A nanobody against a fungal cyanovirin-N domain, one substitution at a time

A glutamine on a loop of the target lies where the starting nanobody's CDR1, CDR2 and framework come together. Beside it runs a set of strands bearing leucine, isoleucine and phenylalanine side chains. The target is a cyanovirin-N domain-containing protein from the mushroom family Strophariaceae, and the sequence here may be just one domain of it. No affinity has been measured for these designs, and every structure and outcome is a computed prediction.

The target sequence: MDLITCDDINEAPGSLLQPRQAASVCGATCTTHCFTPSGGGPDPNECHVIADALRFDSQNIAPVFQIGNGTSNIVSLTFSSCTSFFLNQASTPLNYCRTDFANVIDFVAPNCQATQNAHGGLCLADDGRWFIQVQHS

The starting nanobody, a 117-residue VHH: QVQLAESGGGLVQPGGSLRLSCSASGGFSSILLLGWYRQAPGKQRELVASILGSEIGFTNYADSVKGRFTISRDNVEKRVYLEMNNLKPEDTAVYYCNAFKDLKFYWGQGTQVTVSS

A model of the two together, with the target as the first chain:
Amino acid sequence: MDLITCDDINEAPGSLLQPRQAASVCGATCTTHCFTPSGGGPDPNECHVIADALRFDSQNIAPVFQIGNGTSNIVSLTFSSCTSFFLNQASTPLNYCRTDFANVIDFVAPNCQATQNAHGGLCLADDGRWFIQVQHS
Amino acid sequence: QVQLAESGGGLVQPGGSLRLSCSASGGFSSILLLGWYRQAPGKQRELVASILGSEIGFTNYADSVKGRFTISRDNVEKRVYLEMNNLKPEDTAVYYCNAFKDLKFYWGQGTQVTVSS
Repeated sequence: MDLITCDDINEAPGSLLQPRQAASVCGATCTTHCFTPSGGGPDPNECHVIADALRFDSQNIAPVFQIGNGTSNIVSLTFSSCTSFFLNQASTPLNYCRTDFANVIDFVAPNCQATQNAHGGLCLADDGRWFIQVQHS
Repeated sequence: QVQLAESGGGLVQPGGSLRLSCSASGGFSSILLLGWYRQAPGKQRELVASILGSEIGFTNYADSVKGRFTISRDNVEKRVYLEMNNLKPEDTAVYYCNAFKDLKFYWGQGTQVTVSS
């Protein structure tokens, strides 16, 4: 069971100007699906480094980041054995919270490697517009 | 190294049906995401439908095609299909088969679908 929270710096997307047309998915839930083993998954500790970097960037750069819908529809982060990415399938850009991304990584990495004998996994948005994947780099 | 080839496009009257097919080679079993995109003149390429890997099986559809289009994949034949029913003039576009594997997107050459009387 997967839980995603957005921090208190929630940007109210409904009142924003139309030029961006990006929808906010901060705080949206997703469902985790673990992969089956095929050759080793990422070290969850190295995935946690990515999660901590996201939390640091949330406080020091911006709590929200944007994922495009064209050729820039993936945001990917890699540290050592771990690659984590957000893939946008929507027809518009999406805004997501760095702390939500961190929380998903910290859930998927240990739970899809320790408890289900799996090698990474993904968390699929309930409406299918996006997913976050954690995998060996 | 995924090679994609579309077929099934053509000219059809409003209300008609078409079935697009896309053959995929080069490691089909490891392809996480397969789908169909379309691009009408003067518009950005947009997702029409996608289907995740065999264990998940989740399908996603653009709002404009829900209830009319159905995506499916056949892992044995290494194909992905788009069943298009009740076609409308606004469905006119070049339809592209798409695969996502190893952090790379692969595209077919596209097939033209034209809906007009």

Numbering runs sequentially along each chain, without an antibody scheme. That glutamine is the target's Q89, and it forms a hydrogen bond with the nanobody's S50. The rest of CDR2 lies over the target's H33, L122 and L124, while CDR3 covers its I74, F85 and L87. Each mutant carries one substitution in the nanobody and is compared with the reference, the best design so far, which at first is the starting sequence.

F58Y, in CDR2, is predicted to be tolerated. The phenylalanine rests against the target's L124 and G128, and tyrosine keeps the L124 contact while giving up G128. The ring seems to do much the same job with a hydroxyl attached. With no clear gain, the reference stays as it is.

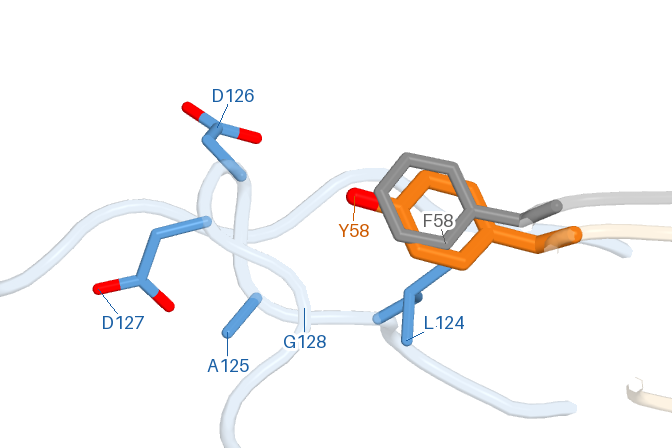
F58Y near the target's L124 and G128, with the old side chain in gray, the new one in orange and target residues in blue. Only one of the repeated predictions is pictured each time, with dashes for its possible hydrogen bonds; the discussion ignores those that don't recur across predictions.

I56V, also in CDR2, gives a predicted loss. Isoleucine lies against the target's H33 and L122, but the valine mutant cannot be placed on the target with confidence. Valine has the same branching and one carbon fewer, so the extra reach of isoleucine may be what fills this spot.

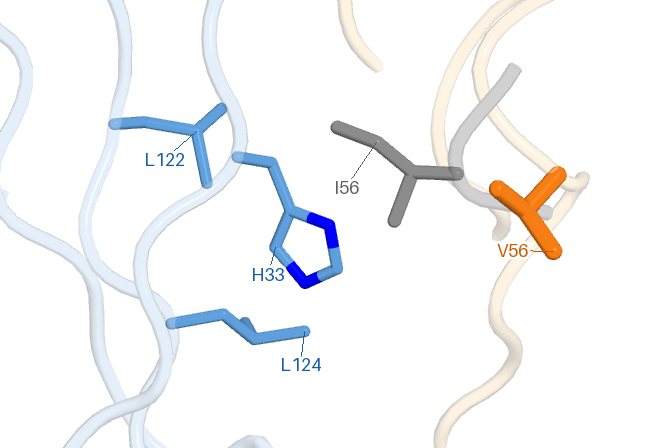
I56V laid onto the earlier design's pose, with the target's H33, L122 and L124.

L52E is predicted to be severely damaging. This CDR2 leucine touches the target's L124, and with glutamate the model finds no reliable binding arrangement. A likely reason is that a carboxylate must shed water to sit among hydrophobic side chains and gets little in return.

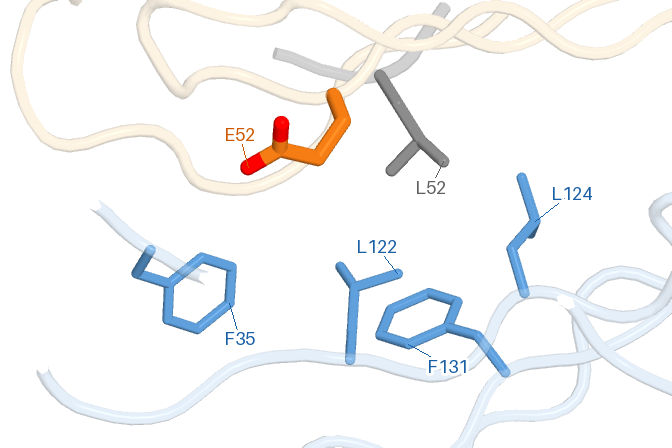
L52E beside the target's F35, L122, L124 and F131.

L103N, in CDR3, brings a large predicted loss. Leucine leans on the ring of the target's F85, whereas the mutant's placement is uncertain. Asparagine is similar in size and shape, which points to its polar amide as the problem on this nonpolar surface.

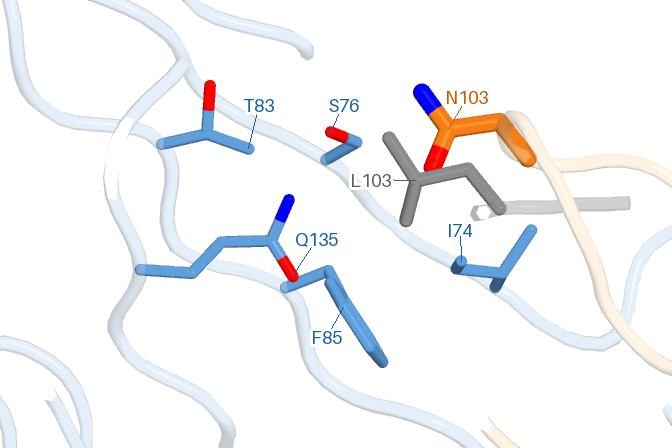
L103N with the target's I74, S76, T83, F85 and Q135.

For S50G, the predicted loss is also large. The serine, at the start of CDR2, forms the hydrogen bond to the target's Q89, and the glycine mutant yields no trustworthy complex. Glycine removes the hydroxyl and makes the backbone more flexible, and this mutant alone cannot separate the two effects.

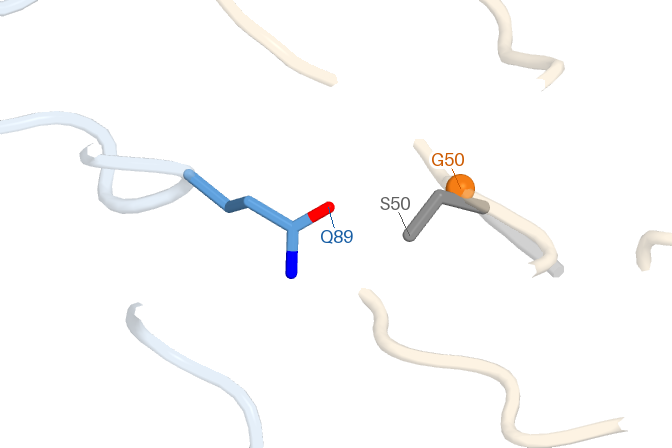
S50G next to the target's Q89.

F58L is predicted to be damaging. In place of a ring against the target's L124 and G128 there is a branched aliphatic group, and the complex is no longer modelled with confidence. Since tyrosine is accepted here, a flat side chain may count for more than hydrophobicity alone.

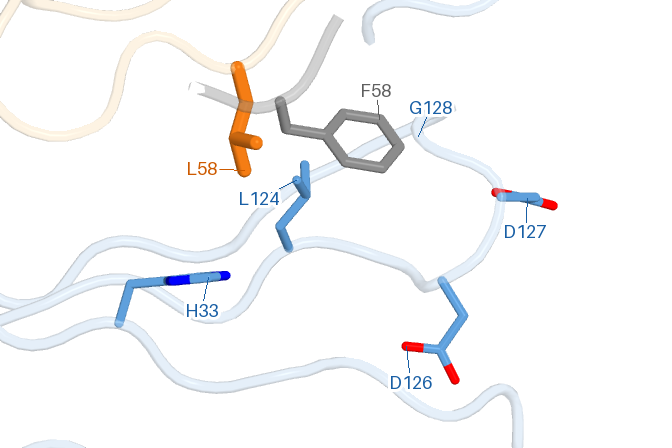
F58L near the target's L124, D127 and G128.

F100Y, in CDR3, produces a large predicted loss. The phenylalanine nestles among the target's I74, F85 and L87, and the tyrosine mutant has no dependable pose. All three neighbors are nonpolar, so the added hydroxyl probably lacks room, a hydrogen-bond partner, or both.

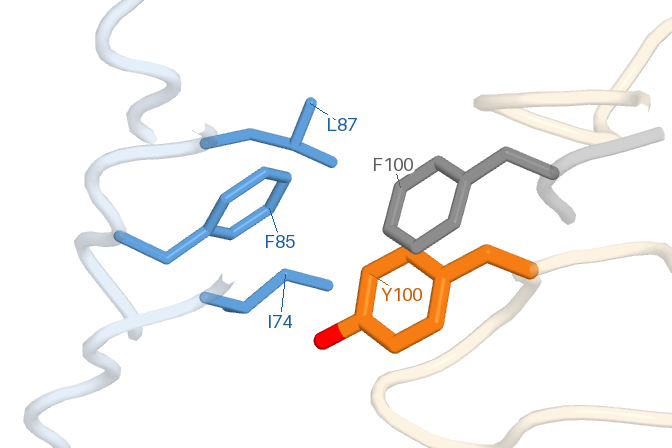
F100Y among the target's I74, F85 and L87.

L52H is predicted to be tolerated, with no real change from the reference. Histidine trades leucine's contact with the target's L124 for packing on F35, L122 and F131 and a hydrogen bond to Q133. Nearby, the nanobody's L32 moves from the target's F131 to F85, its S54 picks up F35, its F58 picks up L122, and its L33 lets go of Q89. These shifts appear to cancel out, and leucine is retained. Position 52 can evidently take a polar ring, so the trouble with glutamate is more likely its charge.

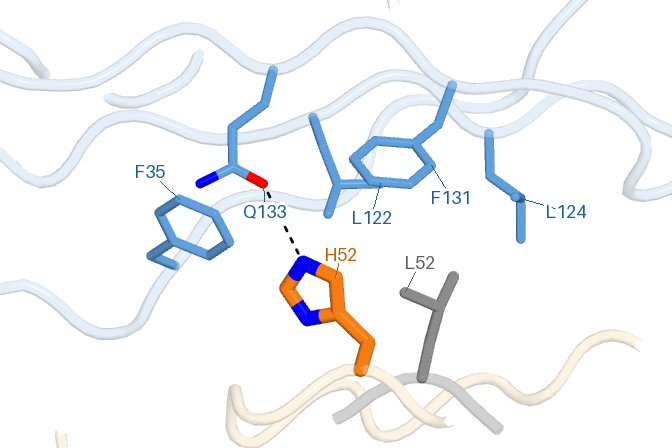
L52H with the target's F35, L122, L124, F131 and Q133.

L32F, in CDR1, leads to a predicted loss. Leucine sits against the target's L122 and F131, and with phenylalanine the model cannot settle on a convincing complex. The larger, more rigid side chain may simply not fit the space.

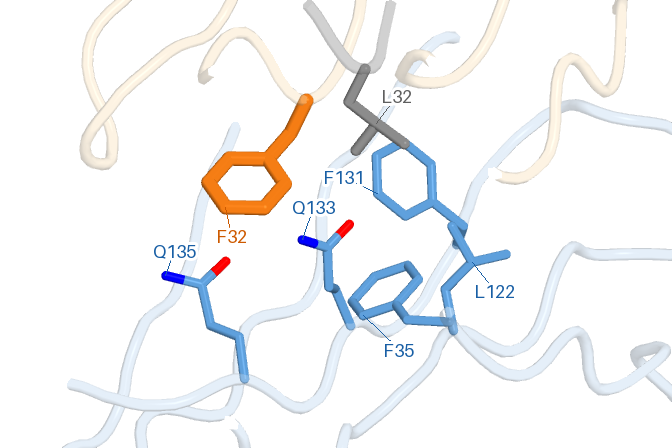
L32F near the target's F35, L122, F131 and Q133.

F105Y, in CDR3, is predicted to be advantageous. Phenylalanine packs against the target's N73, I74 and L87. Tyrosine keeps I74, drops L87 and forms a hydrogen bond with N73. Elsewhere, the nanobody's W107 now reaches the target's T71, and its F58 reaches D127. The comparison with position 100 is useful: the chemical change is identical, but here a polar partner is at hand, which plausibly explains the different result. This mutant becomes the reference.

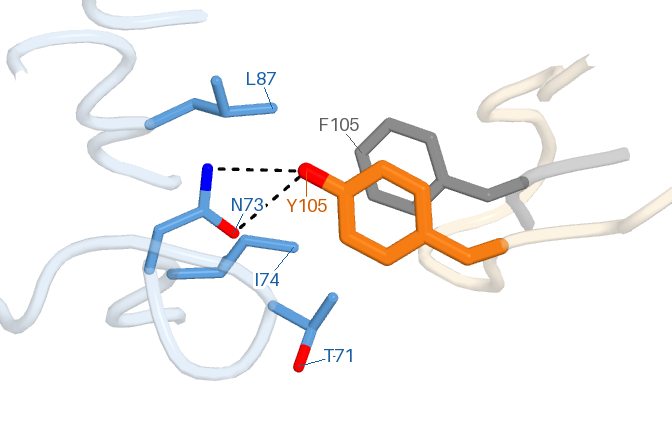
F105Y with the target's T71, N73, I74 and L87.

F100V is predicted to be highly damaging. The ring that spans the target's I74, F85 and L87 is gone, and no credible pose emerges. Valine is nonpolar but short, and probably leaves much of this patch uncovered.

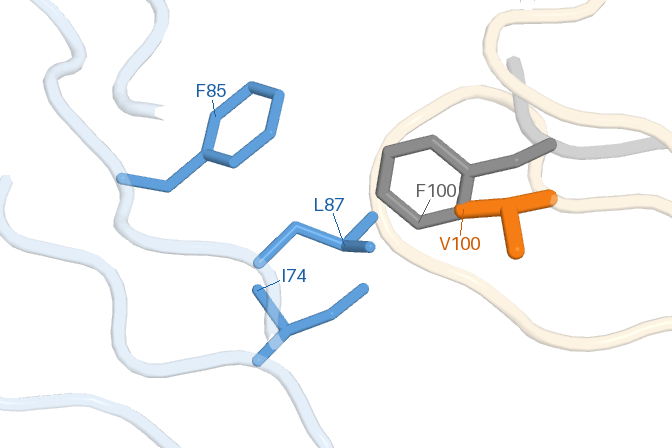
F100V among the target's I74, F85 and L87.

F58H earns a predicted gain. In the current reference, phenylalanine touches the target's L124, D127 and G128, while histidine touches only L124 and G128. The contacts do not explain the improvement, although a smaller, more polar ring may suit a spot where a leucine meets an aspartate-bearing loop. H58 joins Y105 in the new reference.

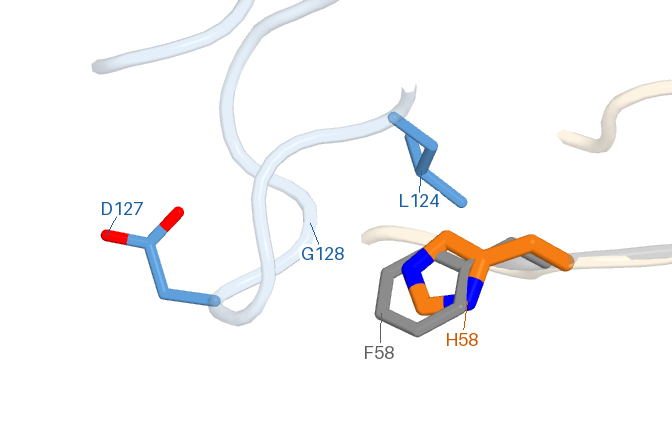
F58H beside the target's L124, D127 and G128.

H58Y results in a predicted loss. Tyrosine preserves histidine's packing on the target's L124 and G128, and even adds hydrogen bonds to the backbone of D127 and G128. Extra hydrogen bonds are thus no guarantee of a better design, perhaps because they only replace bonds to water. The result agrees with the earlier ones, in which tyrosine is level with phenylalanine and histidine is ahead of it. H58 stays.

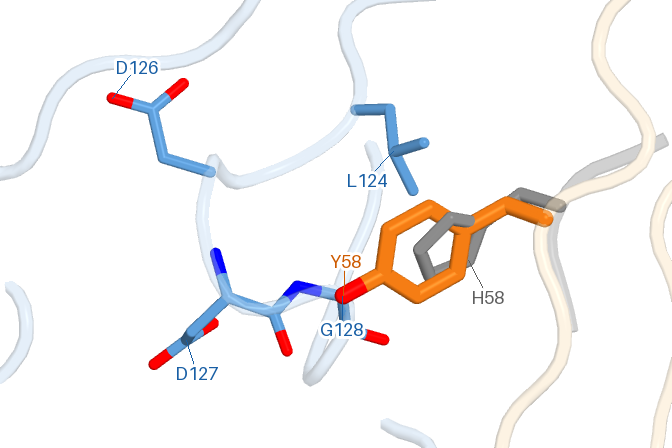
H58Y beside the target's L124, D127 and G128.

With S50A comes a large predicted loss. Serine's hydrogen bond to the target's Q89 gives way to a glancing touch, and the nanobody's L33 also loses its contact with Q89. Alanine does not loosen the backbone as glycine does, so the missing hydroxyl is the simplest explanation for both results.

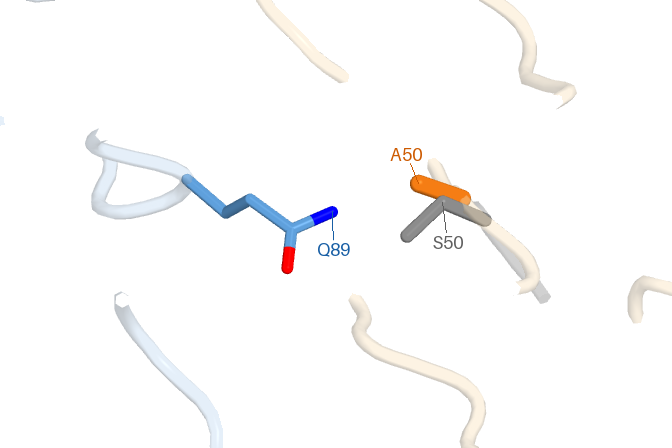
S50A next to the target's Q89.

L32D is predicted to be advantageous. In the current reference, this leucine rests on the target's F35, no longer on L122 and F131, and aspartate instead forms a hydrogen bond with Q133. The nanobody's S54 gains contact with the target's F35 and its N60 with Q89, while its L52 leaves L124. Taken with L32F, this suggests that the position is better served by a compact hydrogen-bond acceptor than by hydrophobic bulk, though the surrounding shifts may contribute. D32 is carried into the reference alongside H58 and Y105.

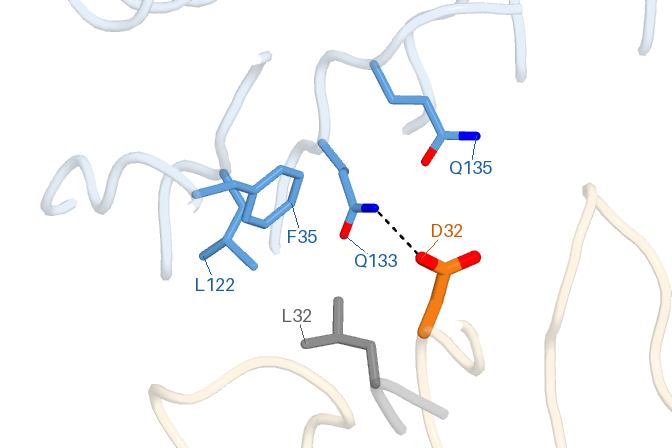
L32D near the target's F35, L122, Q133 and Q135.

L103V makes little predicted difference. Leucine here packs against the target's S76, T83 and F85, whereas valine only grazes those residues, along with I74 and Q135. The nanobody's L52 regains the target's L124, and its S54 loses F35. Set against the asparagine result, this suggests that nonpolar character matters more than a snug fit at position 103. The reference keeps leucine.

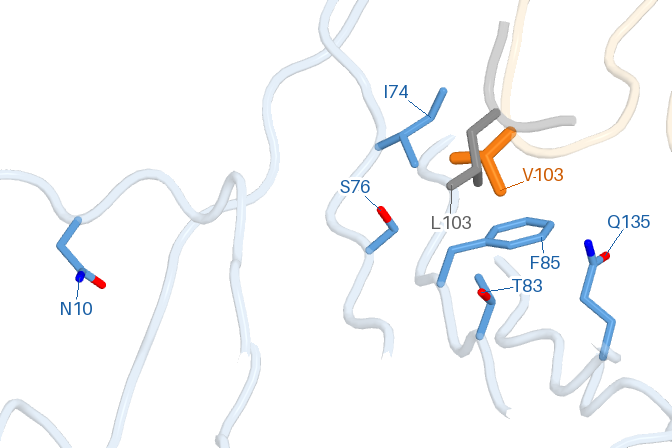
L103V with the target's I74, S76, T83, F85 and Q135.

F100L is predicted to be tolerated. Of phenylalanine's partners on the target, I74, F85 and L87, leucine holds on to I74 alone. The nanobody's L103 also loses the target's S76. In the framework, the nanobody's D63 loses a salt bridge to the target's R129, but its K66 is relieved of being near that same positive charge, which may be some compensation. Leucine reaches farther than valine and lacks tyrosine's hydroxyl, so the position seems to need a sizable nonpolar group that need not be aromatic. F100 remains.

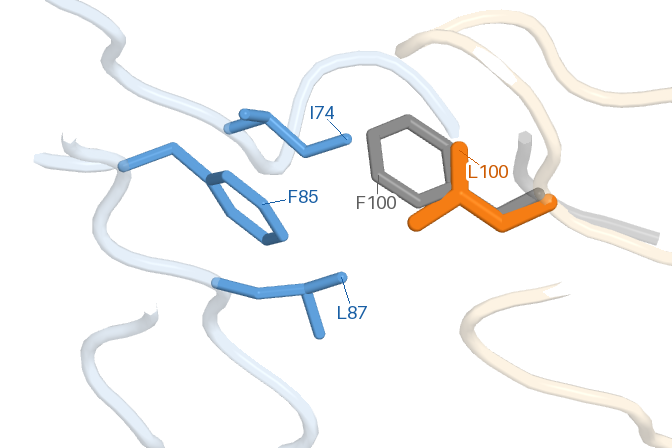
F100L among the target's I74, F85 and L87.

The best design overall carries L32D, F58H and F105Y. It represents a large predicted gain over the start, and its interface is modelled with confidence.

Its sequence: QVQLAESGGGLVQPGGSLRLSCSASGGFSSIDLLGWYRQAPGKQRELVASILGSEIGHTNYADSVKGRFTISRDNVEKRVYLEMNNLKPEDTAVYYCNAFKDLKYYWGQGTQVTVSS

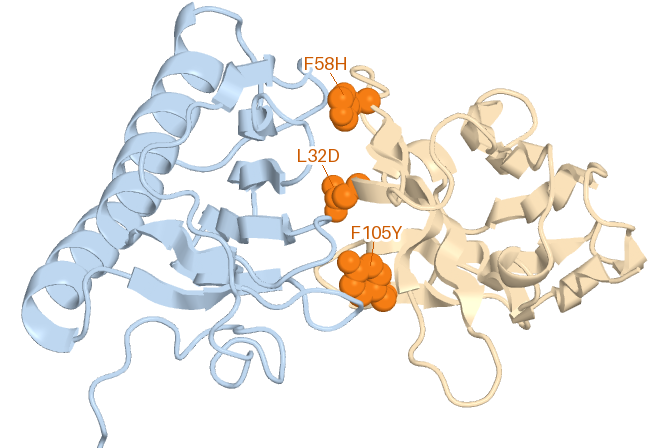
The final complex, with the target in pale blue, the nanobody in pale orange and the side chains of L32D, F58H and F105Y as orange spheres.

The predictions favor a binder that covers the target's hydrophobic strands and pairs with the amide side chains around them. The target's I74, F85 and L87 call for phenylalanine or leucine at nanobody position 100, with leucine or valine nearby at 103. Its H33 and L122 are better matched by isoleucine than valine at 56, and its L124 and G128 by a ring at 58, with histidine the best of those tried. Position 52 accepts leucine or histidine. The favored hydrogen bonds run from the nanobody's S50 to the target's Q89, from Y105 to N73, and from D32 to Q133.

The same predictions argue against removing the hydroxyl at 50, putting tyrosine or valine at 100, or placing asparagine at 103 or glutamate at 52, all of which bring large predicted losses. Phenylalanine at 32 and leucine at 58 are also best avoided. On this target, polar groups look most useful along the edges of the hydrophobic patches, with the residues over F85 left nonpolar.